Biochemist: An isoleucine juts from a helix of our target, a PhoH family protein from Betaproteobacteria, with hydrophobic neighbours around it and charged residues beyond.

The target sequence is MKPTEIVLHPLDNVRLANLCGALDENIRQIETAFDVTIARRSERFTLQGASAQTHHAARALRHFYEKSDAPLSVDDIQLGLIEVVKLGRVVARRRC

The starting minibinder, 94 residues long, is SNPFVGLSPEQKRLTEKIFDKLDDIFDKELSKLAGQLARIDKVAAEVEAAGGSPAGQARVRAERSKMAKKAHKFLRAQIELNRIKRAYYEANYQ

Here is the predicted structure of the unmutated complex.
Amino acid sequence: MKPTEIVLHPLDNVRLANLCGALDENIRQIETAFDVTIARRSERFTLQGASAQTHHAARALRHFYEKSDAPLSVDDIQLGLIEVVKLGRVVARRRC
Amino acid sequence: SNPFVGLSPEQKRLTEKIFDKLDDIFDKELSKLAGQLARIDKVAAEVEAAGGSPAGQARVRAERSKMAKKAHKFLRAQIELNRIKRAYYEANYQ
Repeated sequence: MKPTEIVLHPLDNVRLANLCGALDENIRQIETAFDVTIARRSERFTLQGASAQTHHAARALRHFYEKSDAPLSVDDIQLGLIEVVKLGRVVARRRC
Repeated sequence: SNPFVGLSPEQKRLTEKIFDKLDDIFDKELSKLAGQLARIDKVAAEVEAAGGSPAGQARVRAERSKMAKKAHKFLRAQIELNRIKRAYYEANYQ
């Protein structure tokens, strides 16, 4: 199984802290939601799991990073994950 | 112990048909949840446009919290279905 790696741009330590949450609680919610393992080194994230699930998780990380100029609550994460999953399925279904 | 070892070709066909039906059910539930969230977000925007009353903001927060619990349950159920499918494919497709 090949890990997926993403880099979040631009580097912003406040946004990274908000994305991760206290004690990485937000990252753990994303891991649980997609059954993946996420390791972080600064703005670099390594994701391990089934390919479809790591793609969902990567999309989630990018999505929440765009919104992490303020702290993200547990509810914000859970609701945002629904939107991320739905958008991924809608795009896949629109092929002709 | 993998419960999907030793299935007949007919049992495999039926199992995959059941997975397809479950995928449809999960797709419909996902669409329902996403629609409900969009409606809550629209109401939130209307509350802010009207001046952001504390009562309106509290109602929006309560609705978002209820939806977050539903989202959590749905995502957990999706994980369990994915685990069952993984066990099936490991037994039958390597």

How are its variants compared?

Structural biologist: Structures and binding changes alike are computed, not measured, and reflect how a model rates each predicted interface. That isoleucine is target Ile82, and the binder lays two helices across it. Each trial mutates the best design so far, the baseline, and is compared with it.

Biochemist: What does binder Leu33 to Ala do?

Structural biologist: It ranks far lower. Leu33, in the first helix, rests against target Ile82, and with alanine the binder has no reliable placement. The methyl group is probably too short to cover the isoleucine.

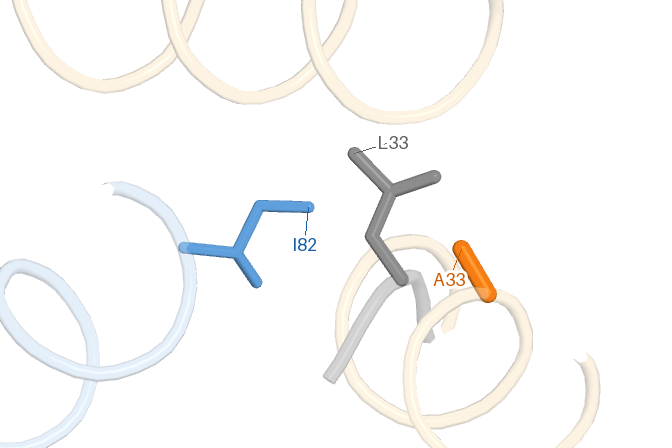
Leu33 to Ala beside target Ile82, with the old side chain gray, the new one orange and the target blue. Dashes in these pictures mark polar contacts in a single prediction; the text follows the consensus of the predictions, so the two can differ.

Biochemist: And Met67 to Ser, Phe74 to Tyr and Arg86 to Glu, in the binder's second helix?

Structural biologist: Together they are predicted to diminish binding sharply. Phe74 lies against target Ile82, while Met67 and Arg86 graze target Leu79 and Ala50, respectively. The variant's pose is uncertain, and no single mutation can be blamed.

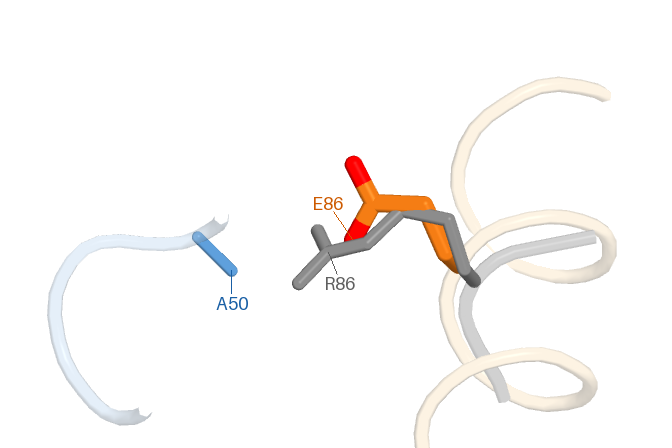
Arg86 to Glu near target Ala50, laid onto the baseline pose.

Biochemist: What about Ala71 to Met, Leu75 to Phe and Arg76 to Asn?

Structural biologist: That variant ranks lower. In the baseline, Ala71 meets target Gln78 and Ile82, Leu75 meets target Leu81 and Ile82, and Arg76 meets target Thr32. No dependable pose shows what replaces those contacts.

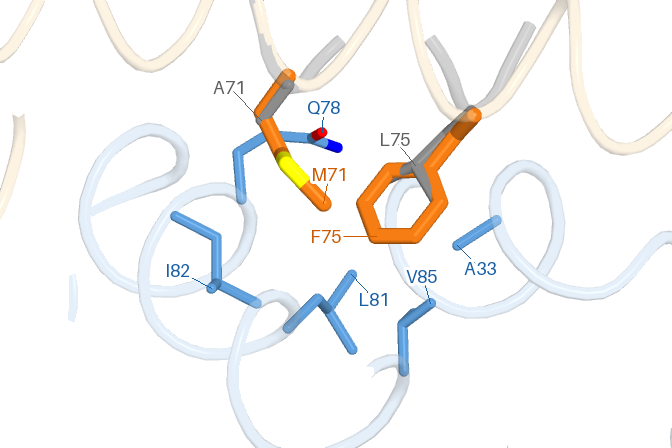
Leu75 to Phe and Ala71 to Met among target Ala33, Gln78, Leu81, Ile82 and Val85.

Biochemist: Ala71 to Gln, alone?

Structural biologist: It ranks far lower, and the model cannot settle the binder on the target. Alanine sits close against the target helix, so I infer there is little room for a longer, polar side chain.

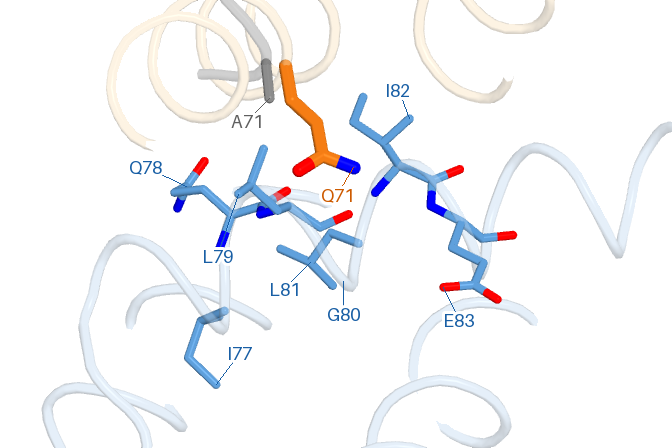
Ala71 to Gln, laid onto the baseline pose, near target Gln78, Leu79 and Ile82.

Biochemist: And Ala71 to Arg?

Structural biologist: This is predicted to diminish binding, again without a trustworthy pose. Arginine would bring bulk and charge up against target Ile82, which fits the same reading.

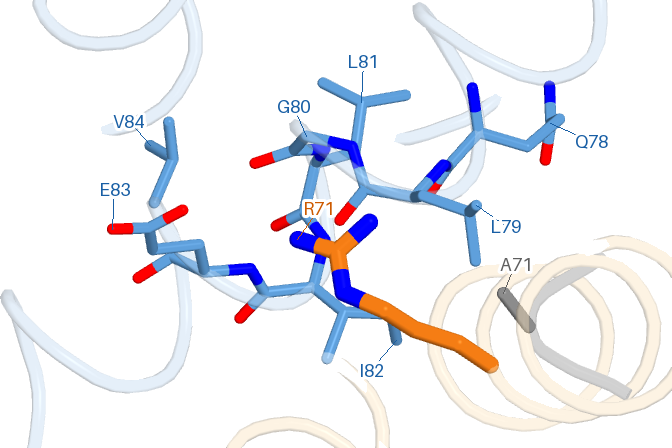
Ala71 to Arg, laid onto the baseline pose, near target Gln78, Leu81 and Ile82.

Biochemist: How does Ser31 to Asp fare?

Structural biologist: It ranks higher, and Asp31 joins the baseline. Both side chains only brush target Lys86 from the first helix, so direct contacts don't explain the gain. A negative charge may suit the positive patch around target Lys86 and Arg89.

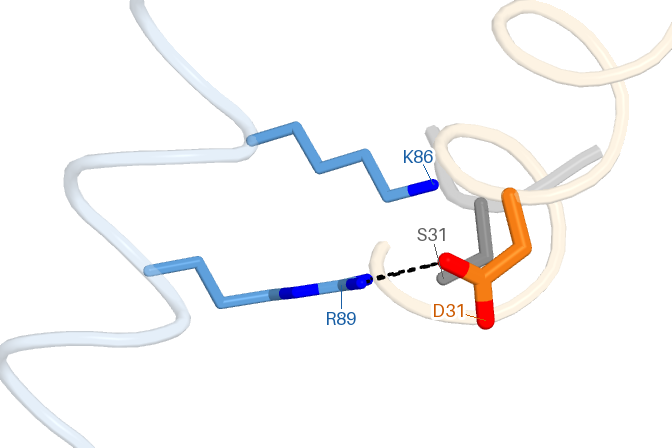
Ser31 to Asp near target Lys86 and Arg89.

Biochemist: What happens with His72 to Tyr?

Structural biologist: The design ranks lower. Histidine lightly touches target Thr32 and Gln78. Tyrosine presses on Gln78, and binder Met67 settles against target Leu79. That closer packing leaves the drop unexplained.

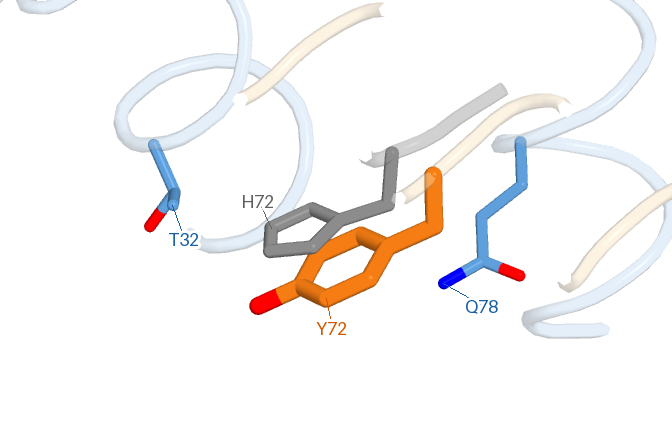
His72 to Tyr with target Thr32 and Gln78.

Biochemist: Asp31 to Ala?

Structural biologist: It is predicted to diminish binding greatly. Aspartate skims target Lys86, whereas alanine makes no lasting contact. That supports the idea that the charge matters, since electrostatic attraction needs no tight packing.

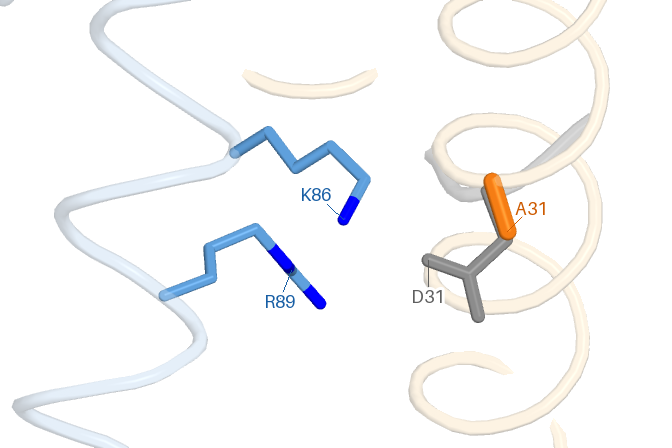
Asp31 to Ala near target Lys86 and Arg89.

Biochemist: What about Asp27 to Gln, a turn away?

Structural biologist: That ranks far lower. Asp27 forms salt bridges with target Arg89 and Arg93, while neutral glutamine merely leans on Arg93. Binder Leu37 gains contact with target Glu83, but binder Asp41 also comes near that like charge. The lost bridges are the likeliest cause, perhaps compounded by repulsion.

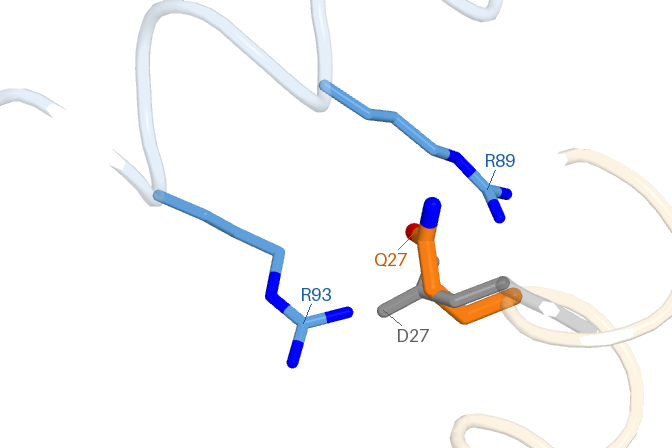
Asp27 to Gln with target Arg89 and Arg93.

Biochemist: Suppose Asp31 to Tyr comes with Met67 to Val and Asn82 to Glu.

Structural biologist: The combination ranks much lower. Val67 sits against target Leu79, but Tyr31 has no stable partner, and binder Glu82 lacks the hydrogen bond that asparagine makes to target Gln53. Binder Ala34 also leaves target Lys86. Any of these losses could contribute.

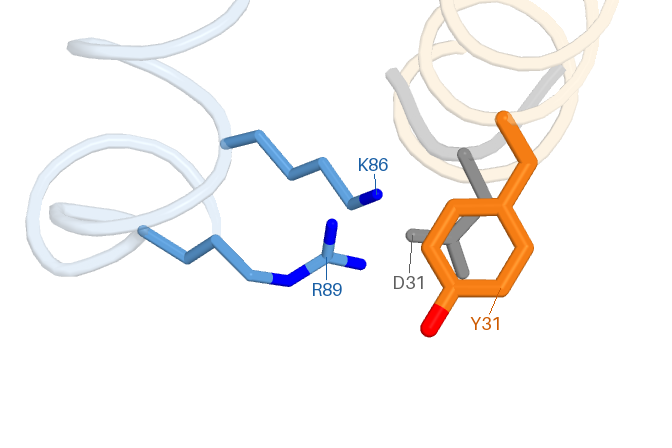
Asp31 to Tyr near target Lys86 and Arg89.

Biochemist: And Asp31 to Asn, Ala71 to Lys and Phe74 to Tyr?

Structural biologist: They are predicted to diminish binding, and the binder docks differently. Asn31 and Lys71 lose their predecessors' contacts with target Lys86 and Ile82. Position 74 trades a light touch on Ile82 for hydrogen bonds to target Asp75 and Gln78 and packing against Leu79. The new contacts apparently don't compensate.

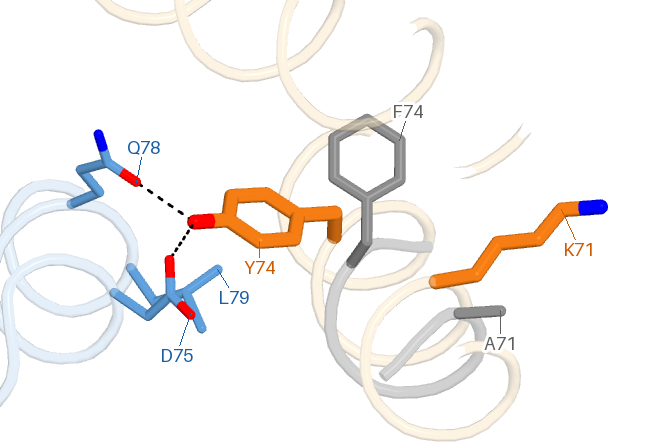
Phe74 to Tyr and Ala71 to Lys near target Asp75, Gln78 and Leu79, with the old binder laid onto the new pose.

Biochemist: What does Ala68 to Glu do?

Structural biologist: It ranks far lower. Ala68 tucks against target Asp75 and Leu79, and with glutamate no convincing pose emerges. A larger, negative side chain probably crowds that spot and repels target Asp75 and Asp76.

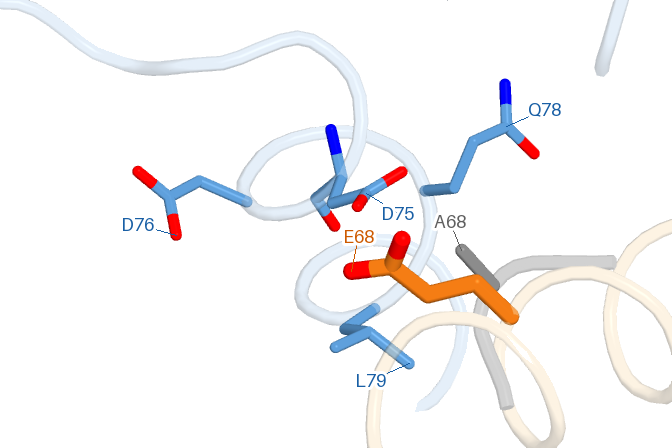
Ala68 to Glu, laid onto the baseline pose, with target Asp75, Asp76, Gln78 and Leu79.

Biochemist: And binder Ile79 to Arg?

Structural biologist: It is predicted to boost binding greatly, so Arg79 enters the baseline alongside Asp31. Isoleucine lies on target Ala33, Phe34 and Asp35. Arginine lies along target Thr32 and Asp35 and hydrogen-bonds to the Thr32 backbone, while binder His72 gains a hydrogen bond to target Gln78. A long, positive donor seems better suited to a backbone carbonyl beside an acidic loop residue.

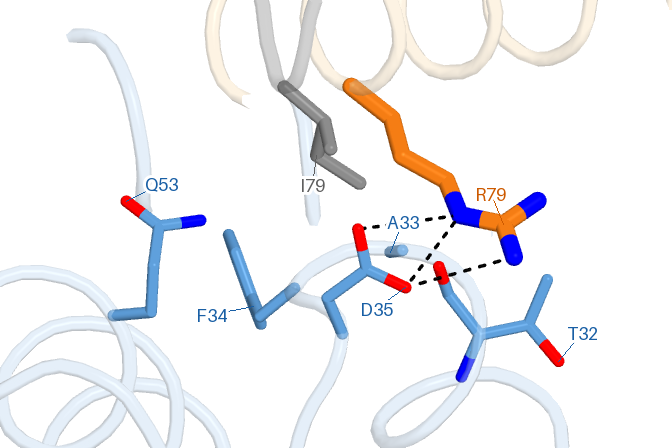
Ile79 to Arg with target Thr32, Ala33, Phe34, Asp35 and Gln53.

Biochemist: Met67 to Leu?

Structural biologist: The ranking hardly moves, and the baseline keeps methionine. Leucine fits against target Leu79, which methionine only grazes, but that alone brings no clear benefit.

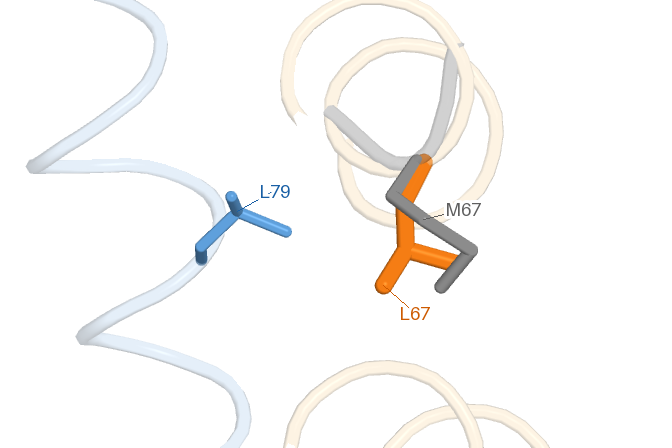
Met67 to Leu beside target Leu79.

Biochemist: How about Asp27 to Gln, Leu30 to Asp and Ala71 to Phe?

Structural biologist: This trial ranks far lower, with no reliable pose. It removes Asp27's salt bridge to target Arg89, enlarges position 71, and puts a charge where Leu30 covers target Ile82, Val85, Lys86 and Arg89. Asp27 to Gln is already costly alone, so the others' share is unclear.

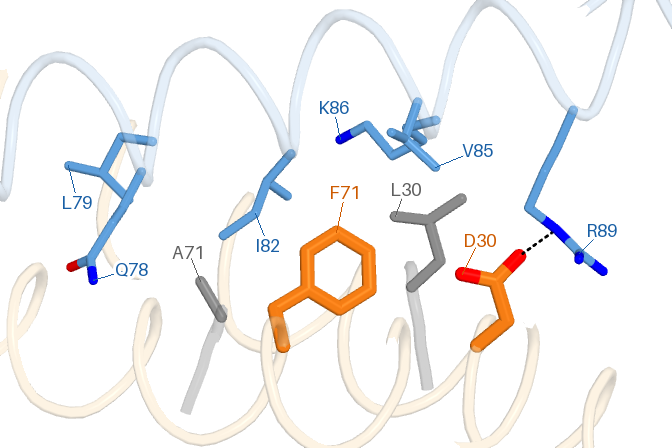
Leu30 to Asp and Ala71 to Phe with target Gln78, Ile82, Val85, Lys86 and Arg89.

Biochemist: Leu75 to Phe, by itself?

Structural biologist: It ranks about level and isn't kept. The ring retains leucine's contacts with target Leu81 and Ile82 and also reaches Ala33 and Val85. However, binder His72 loses its hydrogen bond and binder Phe74 leaves Ile82, so gains and losses may cancel.

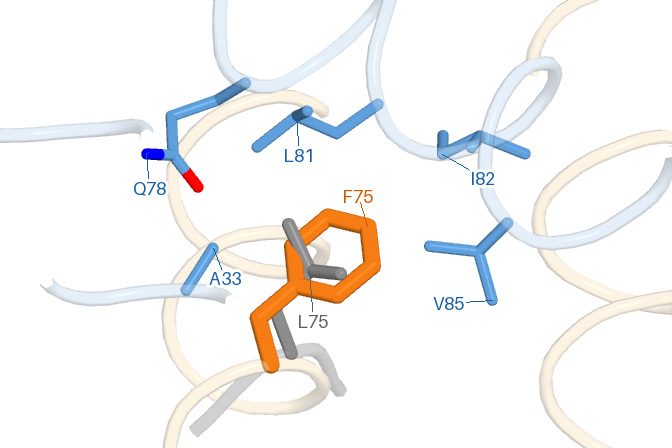
Leu75 to Phe among target Ala33, Gln78, Leu81, Ile82 and Val85.

Biochemist: What about Arg83 to Asn?

Structural biologist: That is predicted to diminish binding. Arg83 forms a salt bridge with target Asp35, which the shorter, neutral asparagine scarcely reaches. Losing the charge pair is the probable cost.

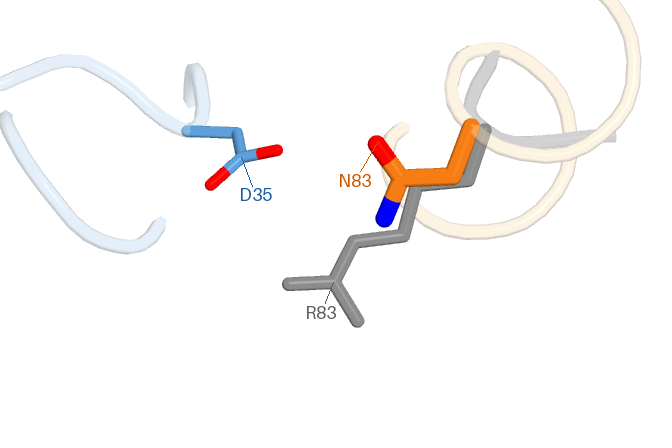
Arg83 to Asn beside target Asp35.

Biochemist: And Met67 to Leu, Leu75 to Phe and Arg76 to Leu together?

Structural biologist: They rank higher, and all three are kept. Leu67 rests on target Leu79, and Phe75 again spans target Ala33, Leu81, Ile82 and Val85. Leu76 brushes target Thr32, whereas Arg76 has no consistent contact in this baseline. The hydrogen bonds from binder His72 and Arg79 disappear, as does Phe74's packing on Ile82. The first two mutations are each neutral alone, so the gain may come from Leu76 or from the combination.

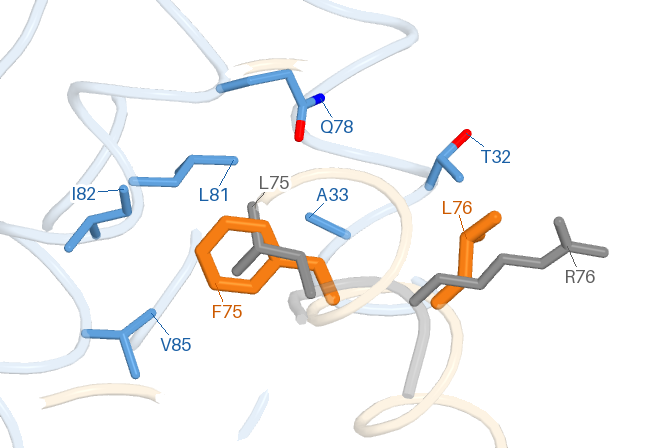
Leu75 to Phe and Arg76 to Leu with target Thr32, Ala33, Leu81, Ile82 and Val85.

Biochemist: Which design is best overall?

Structural biologist: That one, carrying Asp31, Leu67, Phe75, Leu76 and Arg79. It ranks far higher than the start, and its interface is predicted with confidence.

Its sequence is SNPFVGLSPEQKRLTEKIFDKLDDIFDKELDKLAGQLARIDKVAAEVEAAGGSPAGQARVRAERSKLAKKAHKFFLAQRELNRIKRAYYEANYQ

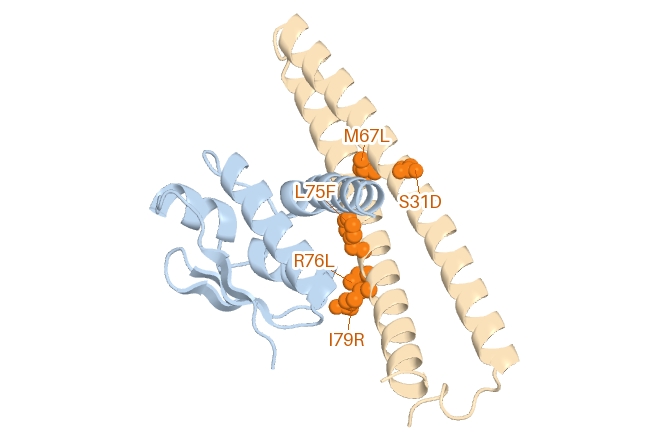
The whole final complex, with the target pale blue, the binder pale orange and side chains that differ from the start as orange spheres.

Biochemist: So what does this target want from a binder?

Structural biologist: The predictions favor a hydrophobic centre with complementary charges around it. Binder Leu30, Leu33 and Phe75 cover target Ile82 and its neighbours, while Leu37 and Leu67 meet target Leu79. Taken singly, leucine at 75 and methionine at 67 serve about as well. Binder positions 68 and 71 do best as alanine, close against the target helix.

On one flank, acidic binder Asp27 pairs with target Arg89 and Arg93, and in the final model Asp31 pairs with target Lys86 and Arg89. On the other, binder Arg79, Arg83 and Arg86 gather around target Asp35, the last two forming salt bridges. Binder Arg64 also pairs with target Asp76.

The predictions disfavor trimming Leu33, putting bulk or charge at 68 or 71, placing tyrosine at 72, and neutralizing Asp27, Asp31 or Arg83. Closer packing alone does not ensure a higher rank.